The starting design was an antibody Fv, a heavy and a light variable domain, and it had no well-defined position on its target, a Nif11-like leader peptide family natural product. Structures and binding effects were all predicted by computer, with nothing measured experimentally.

Target sequence: MTTQENARKFLQRLADDDAYRAQVEKDPVGCLAEYGFKLDKAKAPARVKLPSSEEIKANIDQLSERISSTSGIYVFMV

Starting design: VH: QVQLVESGGGLVKPGGSLRLSCAASGFKLLLDDMTWIRQAPGQGLEWVSYIQAIFGYEYYADSVKGRFTISRDNAKNSLFLQMNSLRVEDTAVYYCARIDEDEDGLVWGQGTTVTVSS VL: DIQMTQSPSSLSASVGDRVTITCRASQSIGNALNWYQQKPGKAPKLLIYAASTLQSGVPSRFSGSGSGTDFTLTISSLQPEDFATYYCQQGLYIPSVTFGQGTRLEIK

The predicted pose of the binder on its target:
């Protein structure tokens, strides 16, 4: 189980499930934690603006790589 | 070639609003962290706002929290700064910049000038 | 919460001089220190990243050194086009764009 595999699973669900997308927009810290991504809750804004379903599907390999990198999500959790 | 072009600056009275735009080319704005940096006349560089790649977490300097909003439009490959309740001390050249993950340096636009004056 | 302090705030020098500008971080940033040159009316230009790596197209008279909290930008033989303001910037912590206050380099 790689970080990139978890990122891809998260992104695929985000693209395919509008209810989950709404949940992530409301609680990104909790939703990402279920996929093993820890964010600093004290520094997170109240809401996020996520890529569209089309943008996720068209870019899923690059997005998965970017999310799994040390300069991605984990950098902001310091 | 990576390029950033700011626009939307101008003269505005205190309490007014402006929306700055930053058109990006040569990279997908969705995949990079983006920032606004300003420079008041004769002063140093001051960070204003930051939007995280992909998930779009927004960060603001204390001096602009609640007044400024950073956003992006991935379809237009453009970054925006909505500036409300403007003050004379917001007078500056505003730069958008891209944070290059590989080189850690900033890639800057040319800047757009905002003047807040009675 | 990282503060970046540059020294000196300004200096005067002549063409051909060796010039040294220092930058101090309030806590360790490893080698995540960038240097920029800015001329009036222009955006800053990246000179050095990762403390000591020259950006492509930057003349070899520019060099950077240091790690942790203390960093130095050196111009080995000052040229007329080098009169500008110089900024250091830390890139380790969010927000990653914390700048020093700048050093104005003027012609003597």
């Amino acid at each position: 189980m790689t970080t990139q595999e978890n990122a891809r699973k998260f992104l695929q669900r985000l693209a395919d499930d509008d209810a989950y997308r709404a949940q992530v927009e409301k609680d990104p810290v909790g939703c990402l934690a279920e996929y093993g991504f820890k964010l600093d809750k004290a520094k997170a804004p109240a809401r996020v603006k996520l890529p569209s379903s089309e943008e996720i599907k068209a870019n899923i390999d690059q997005l998965s790589e970017r999310i799994s990198s040390t300069s991605g999500i984990y950098v902001f959790m310091v | 070639q990576v390029q950033l072009v700011e626009s939307g600056g101008g003269l505005v009275k205190p309490g007014g609003s402006l929306r700055l735009s930053c058109a990006a080319s040569g990279f997908k704005l969705l995949l990079d962290d983006m920032t606004w940096i300003r420079q008041a006349p004769g002063q140093g560089l001051e960070w204003v706002s930051y939007i995280q790649a992909i998930f779009g977490y927004e960060y603001y300097a204390d001096s602009v929290k609640g007044r400024f909003t950073i956003s992006r439009d991935n379809a237009k490959n453009s970054l925006f700064l909505q500036m409300n309740s403007l003050r004379v001390e917001d007078t500056a050249v505003y730069y958008c910049a891209r944070i290059d993950e590989d080189e850690d340096g900033l890639v800057w636009g040319q800047g757009t000038t905002v003047t807040v004056s009675s | 919460d990282i503060q970046m302090t540059q020294s000196p705030s300004s200096l005067s020098a002549s063409v051909g001089d060796r010039v040294t500008i220092t930058c101090r971080a309030s806590q360790s940033i490893g080698n995540a220190l960038n240097w920029y040159q800015q001329k009036p009316g222009k955006a800053p230009k990246l000179l050095i990243y990762a403390a000591s790596t020259l950006q492509s197209g930057v003349p070899s008279r520019f060099s950077g050194s240091g790690s942790g909290t203390d960093f130095t930008l050196t111009i080995s033989s000052l040229q007329p086009e080098d009169f500008a303001t110089y900024y250091c910037q830390q890139g380790l912590y969010i927000p990653s764009v914390t700048f020093g206050q700048g050093t104005r380099l003027e012609i003597k």

Residues are numbered sequentially along each chain, without an antibody numbering scheme.

The first mutant, heavy L31W, enlarged a CDR-H1 leucine that had no contacts to rely on. Predicted binding was weaker. The Fv remained unsettled, leaving no interface to explain the loss.

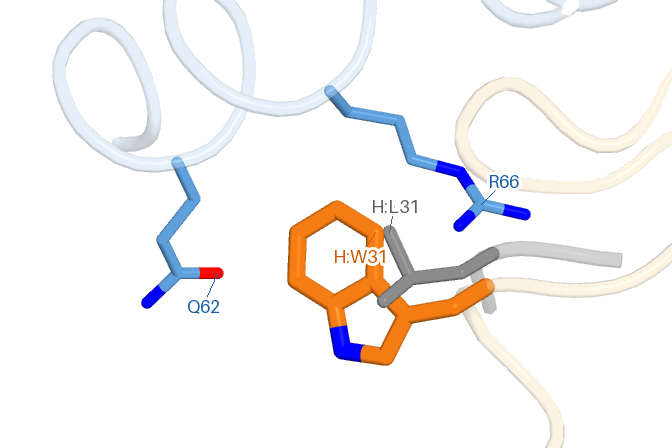
Heavy L31W near target Gln62 and Arg66, with the old binder laid onto the new pose (old side chain gray, new one orange, target blue). Throughout, dashed lines are the polar contacts of just the one model drawn; the text goes by what most predictions agree on, which may be fewer bonds.

Heavy A53W put a large ring in CDR-H2, replacing an alanine with no established partner. The calculation was largely indifferent. Extra bulk here did not settle the complex, and the alanine stayed.

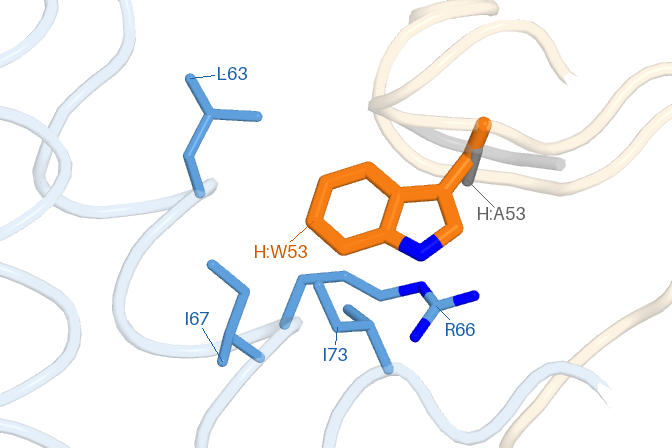
Heavy A53W with target Leu63, Arg66, Ile67 and Ile73.

Heavy F55E exchanged a phenylalanine, also without known contacts, for an acid. This mutant was a poorer predicted binder. Its position was still uncertain, though losing a hydrophobic ring may have mattered.

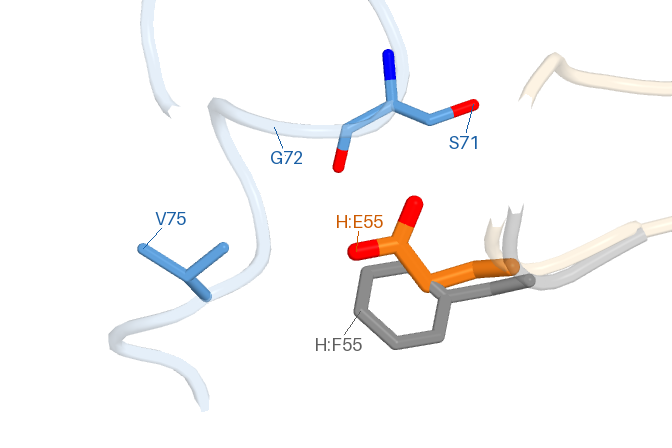
Heavy F55E near target Ser71, Gly72 and Val75, with the old binder laid onto the new pose.

Heavy L31Q offered a polar amide in place of the unanchored leucine. The calculation disfavored it, and again no dependable contacts emerged to say why.

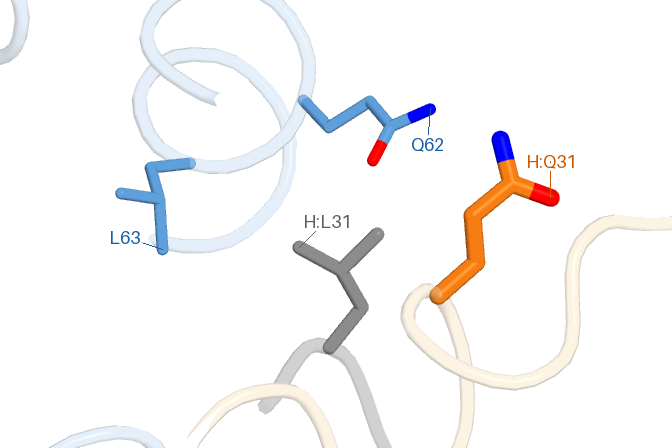
Heavy L31Q with target Gln62 and Leu63.

Heavy Y57W swapped one aromatic for another in CDR-H2, where the tyrosine had no defined partners. Predicted binding was much stronger, and this became the working design. The Fv now sat in a definite position, with heavy Trp57 against target Pro28, Ala44, Pro45 and Val48 and hydrogen bonded to the Pro45 backbone. An indole combines a broad nonpolar face with an NH donor, which probably suited this proline-rich patch.

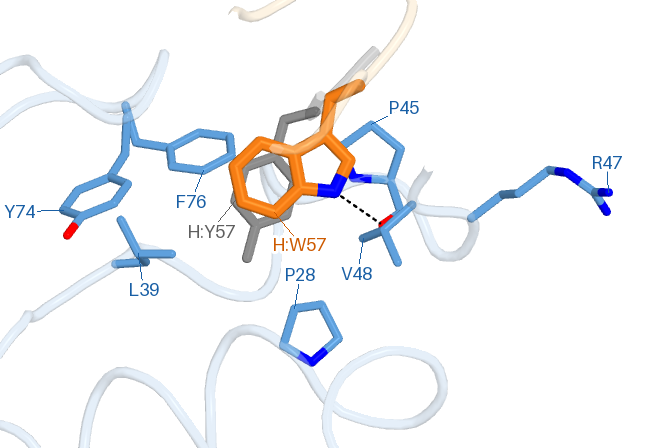
Heavy Y57W with target Pro28, Leu39, Pro45, Arg47, Val48, Tyr74 and Phe76.

Heavy L31W was then tried on this background, where the leucine lay against target Gln62 and Leu63 and its backbone hydrogen bonded to Arg66. The modelled interface deteriorated sharply. The Fv lost its defined position, perhaps because these surroundings did not accommodate the larger ring.

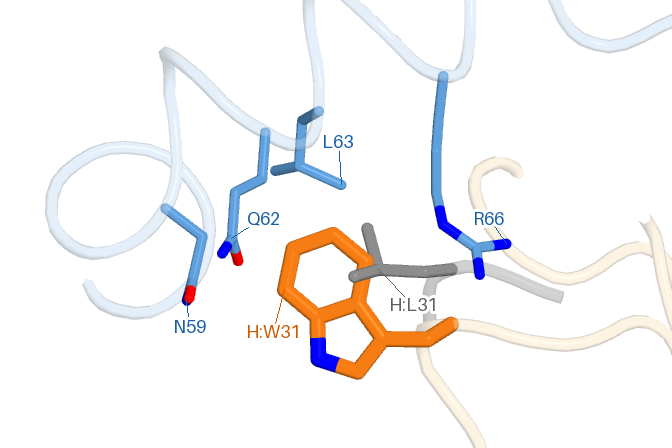
Heavy L31W with target Asn59, Gln62, Leu63 and Arg66.

The next mutant combined heavy L31W, E101Y and D104S. Besides the leucine, it replaced two CDR-H3 acids: Glu101, which touched target Arg66 and hydrogen bonded to Ser69, and Asp104, which had no lasting contact. It was a far poorer predicted binder. No reliable arrangement emerged, and the loss could not be assigned to one edit.

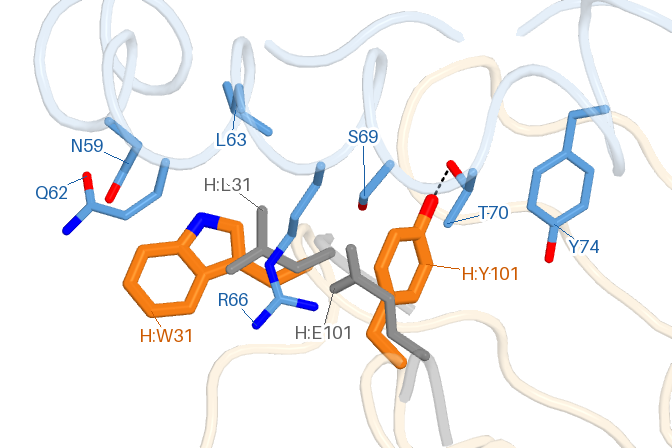
Heavy L31W and E101Y with target Asn59, Gln62, Leu63, Arg66, Ser69, Thr70 and Tyr74.

Heavy L30K placed a charge where leucine had rested on target Pro51 and Leu63. The calculation strongly disfavored it. The placement became uncertain, plausibly because a charged group was a poor match for those nonpolar neighbors.

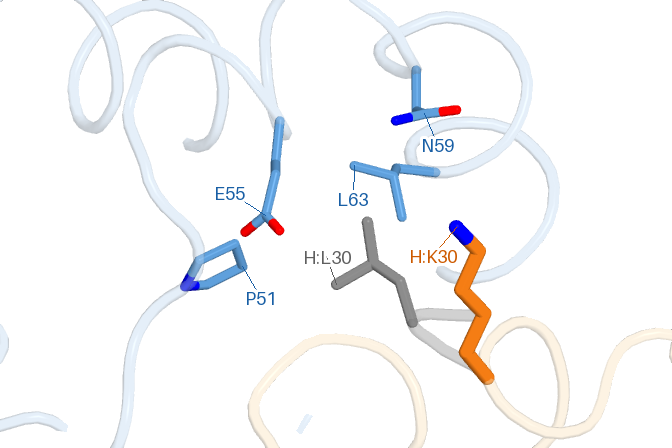
Heavy L30K with target Pro51, Glu55, Asn59 and Leu63.

Heavy Y50V shrank a CDR-H2 tyrosine that had no persistent hold on the target. Predicted binding was essentially unchanged. The valine only grazed target Tyr74, while heavy Glu101 picked up a contact with target Ser71. The position seemed peripheral, and the edit was not kept.

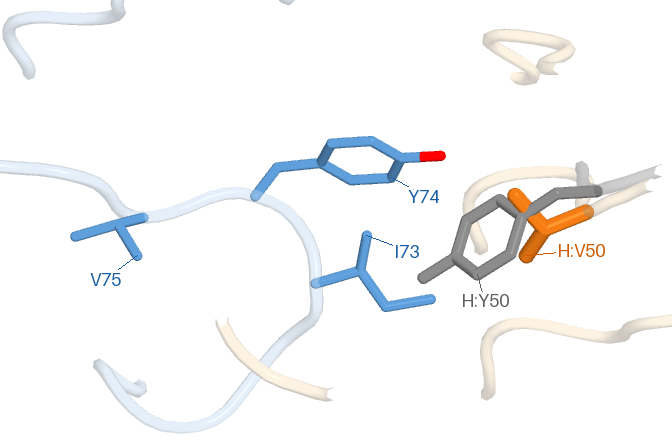
Heavy Y50V with target Ile73, Tyr74 and Val75.

Heavy D33Q neutralized an aspartate that formed a salt bridge with target Arg66. Predicted binding was much weaker. The Fv shifted, leaving the glutamine brushing target Tyr74 and Val75 and light Ile94 against target Tyr74. Heavy Ile54 lost target Pro51, and heavy Trp57 lost its hydrogen bond. The charge pair had probably helped hold the whole interface in register.

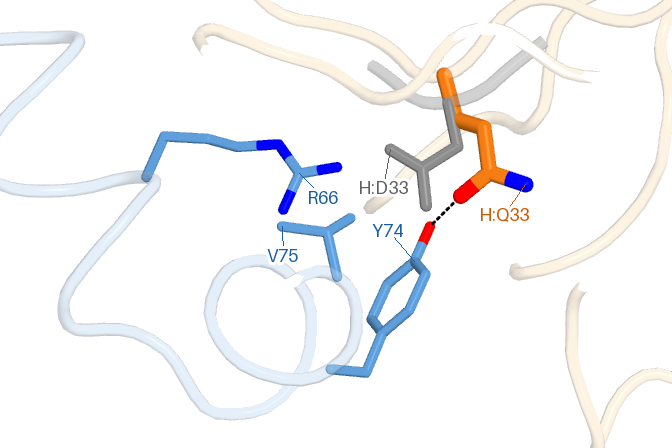
Heavy D33Q with target Arg66, Tyr74 and Val75.

Heavy K28E, F55V and Y59D came together. Heavy Lys28 had hydrogen bonded to target Asn59. Heavy Phe55 had nestled among target Phe10, Leu32, Leu50 and Tyr74, with a backbone-to-backbone hydrogen bond to Lys49. Heavy Tyr59 had touched target Pro45 and hydrogen bonded to the Lys43 backbone. The modelled interface deteriorated severely. The complex lost definition, and any of the three edits could have contributed.

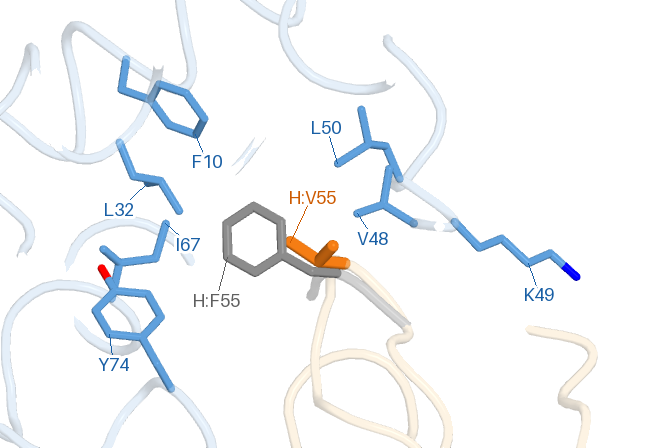
Heavy F55V with target Phe10, Leu32, Val48, Lys49, Leu50, Ile67 and Tyr74, with the mutant laid onto the earlier design's pose.

Heavy F55V alone tested the ring in that hydrophobic pocket. This mutant was a much poorer predicted binder, so the single edit was enough to unsettle the complex. Valine is nonpolar too, but was probably too short to fill the space.

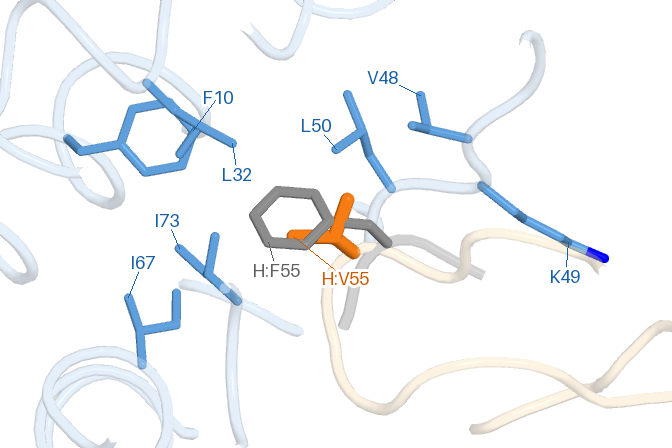
Heavy F55V with target Phe10, Leu32, Val48, Lys49, Leu50, Ile67 and Ile73.

Heavy L30R replaced the leucine beside target Pro51 and Leu63 with arginine. Predicted binding was far weaker. As with lysine, the Fv could not be placed reliably, suggesting that a long cation did not substitute for compact nonpolar packing.

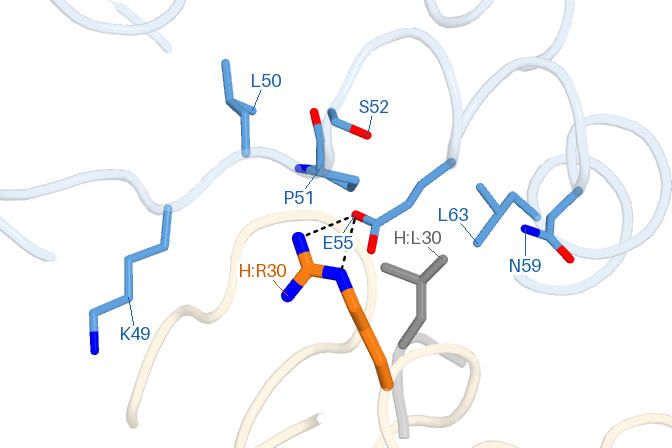
Heavy L30R with target Lys49, Leu50, Pro51, Ser52, Glu55, Asn59 and Leu63.

Another mutant joined heavy L31W and E101Y with light A32R. Heavy Leu31 had contacted target Gln62, Leu63 and Arg66, heavy Glu101 had contacted target Arg66 and Ser69, and light Ala32 in CDR-L1 had no regular partner. The calculation strongly favored the combination, which became the working design.

Heavy Trp31 lay along target Asn59, Gln62 and Arg66, hydrogen bonding to Asn59. Heavy Tyr101 covered target Glu65, Arg66 and Ser69, hydrogen bonding to Glu65, and light Arg32 reached target Thr70. The salt bridge to target Arg66 passed from heavy Asp33 to heavy Asp32. Heavy Leu30 traded target Leu63 for Glu55, heavy Phe55 gained target Pro28, and heavy Lys28 lost its hydrogen bond.

The two rings may have suited the long polar side chains of this helix by offering both surface and hydrogen bonds. Yet the same pair had fared badly alongside heavy D104S. Adding the light arginine, retaining heavy Asp104, or both could have made the difference.

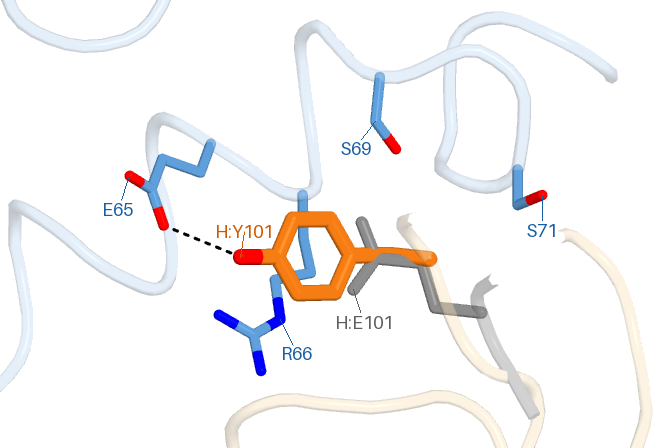
Heavy E101Y with target Glu65, Arg66, Ser69 and Ser71.

Heavy L30E brought an acid to the leucine's site, now bordered by target Pro51, Glu55 and Asn59. The modelled interface deteriorated greatly and no longer had a clear geometry. Repulsion from target Glu55 was possible, but since both charge signs had done badly, lost hydrophobic packing was the simpler explanation.

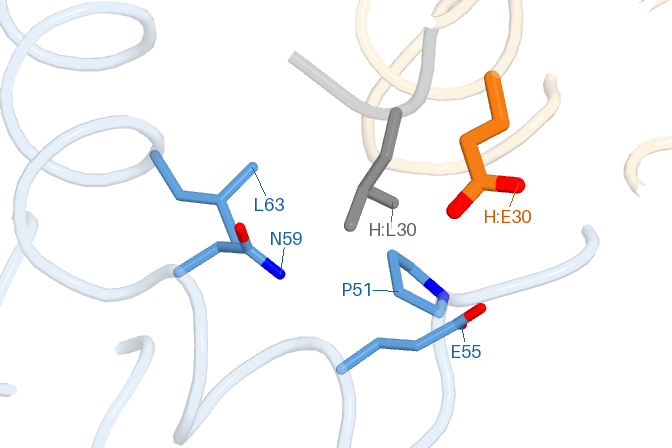
Heavy L30E with target Pro51, Glu55, Asn59 and Leu63.

Heavy I54L moved the branch point of a CDR-H2 side chain that touched target Leu63 and Ile67. The mutant was a better predicted binder and became the working design. Leucine kept target Ile67 and exchanged Leu63 for Leu11 and Pro51. With size and hydrophobicity conserved, the gain probably came from shape.

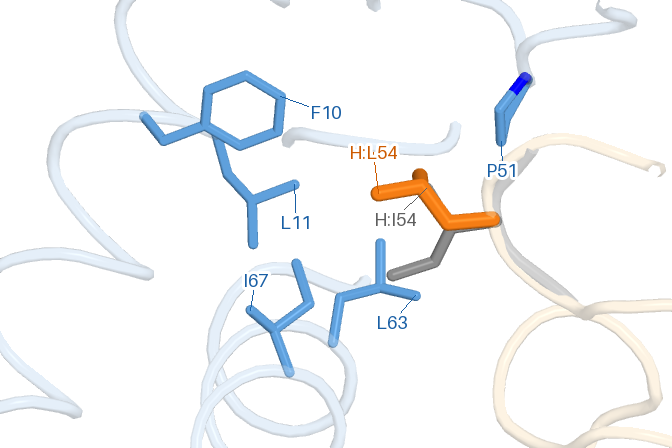
Heavy I54L with target Phe10, Leu11, Pro51, Leu63 and Ile67.

Heavy W57Y restored the original tyrosine where tryptophan now touched target Pro28, Leu39, Ala44 and Pro45 and hydrogen bonded to the Pro45 backbone. The calculation disfavored it heavily. The Fv was adrift again, implying that the later edits still depended on the indole.

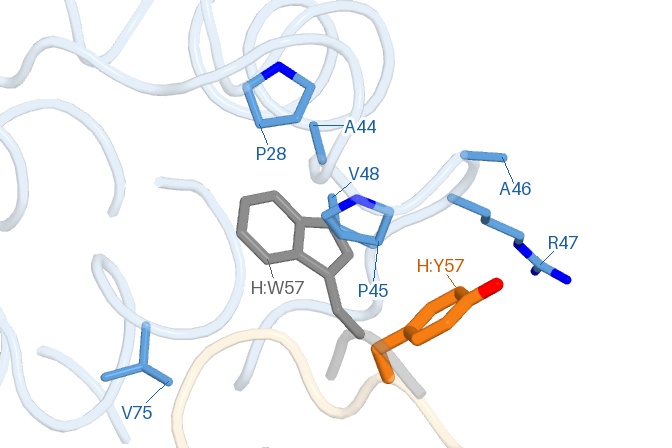
Heavy W57Y with target Pro28, Ala44, Pro45, Ala46, Arg47, Val48 and Val75.

Light Y93D introduced an acid in CDR-L3, where tyrosine had made no consistent contact. Predicted binding stayed about level. The aspartate formed a salt bridge with target Lys43, the backbone of light Ile94 hydrogen bonded to the same lysine, and heavy Glu58 paired with target Arg47. These gains may have been offset by the cost of shedding water, and the edit was not kept.

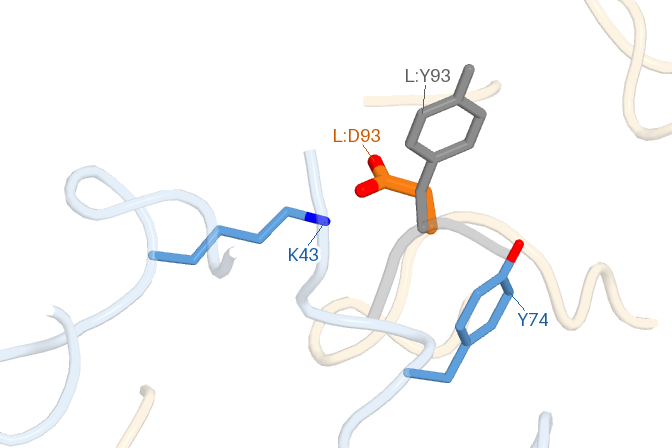
Light Y93D with target Lys43 and Tyr74.

The best design overall carried heavy L31W, I54L, Y57W and E101Y with light A32R. It was a far better predicted binder than the start, with a confidently modelled interface.

Final design: VH: QVQLVESGGGLVKPGGSLRLSCAASGFKLLWDDMTWIRQAPGQGLEWVSYIQALFGWEYYADSVKGRFTISRDNAKNSLFLQMNSLRVEDTAVYYCARIDYDEDGLVWGQGTTVTVSS VL: DIQMTQSPSSLSASVGDRVTITCRASQSIGNRLNWYQQKPGKAPKLLIYAASTLQSGVPSRFSGSGSGTDFTLTISSLQPEDFATYYCQQGLYIPSVTFGQGTRLEIK

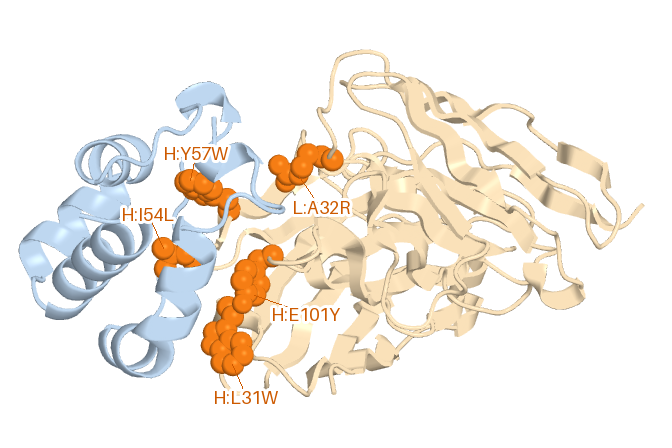
The whole final complex, with the target pale blue, the binder pale orange and side chains that differ from the start as orange spheres.

Against this target, the predictions favor a hydrophobic CDR-H2 at the heart of the interface. That means tryptophan at heavy 57 beside target Pro28 and Pro45, phenylalanine at heavy 55 among target Phe10, Leu32 and Leu50, and leucine at heavy 54 against target Leu11, Pro51 and Ile67. Heavy Tyr59 added a hydrogen bond to the target Lys43 backbone, but was never tested alone.

Along the target's Glu55 to Arg66 stretch, they favor leucine at heavy 30 and a CDR-H1 acid paired with target Arg66. Aromatics able to hydrogen bond at heavy 31 and 101 were favored only as a package with light Arg32, with heavy Asp104 intact.

The predictions argue against charges at heavy 30, small or acidic replacements at heavy 55, tyrosine at heavy 57, and removing the acid that engages target Arg66. Added salt bridges to target Lys43 and Arg47 brought no clear predicted benefit.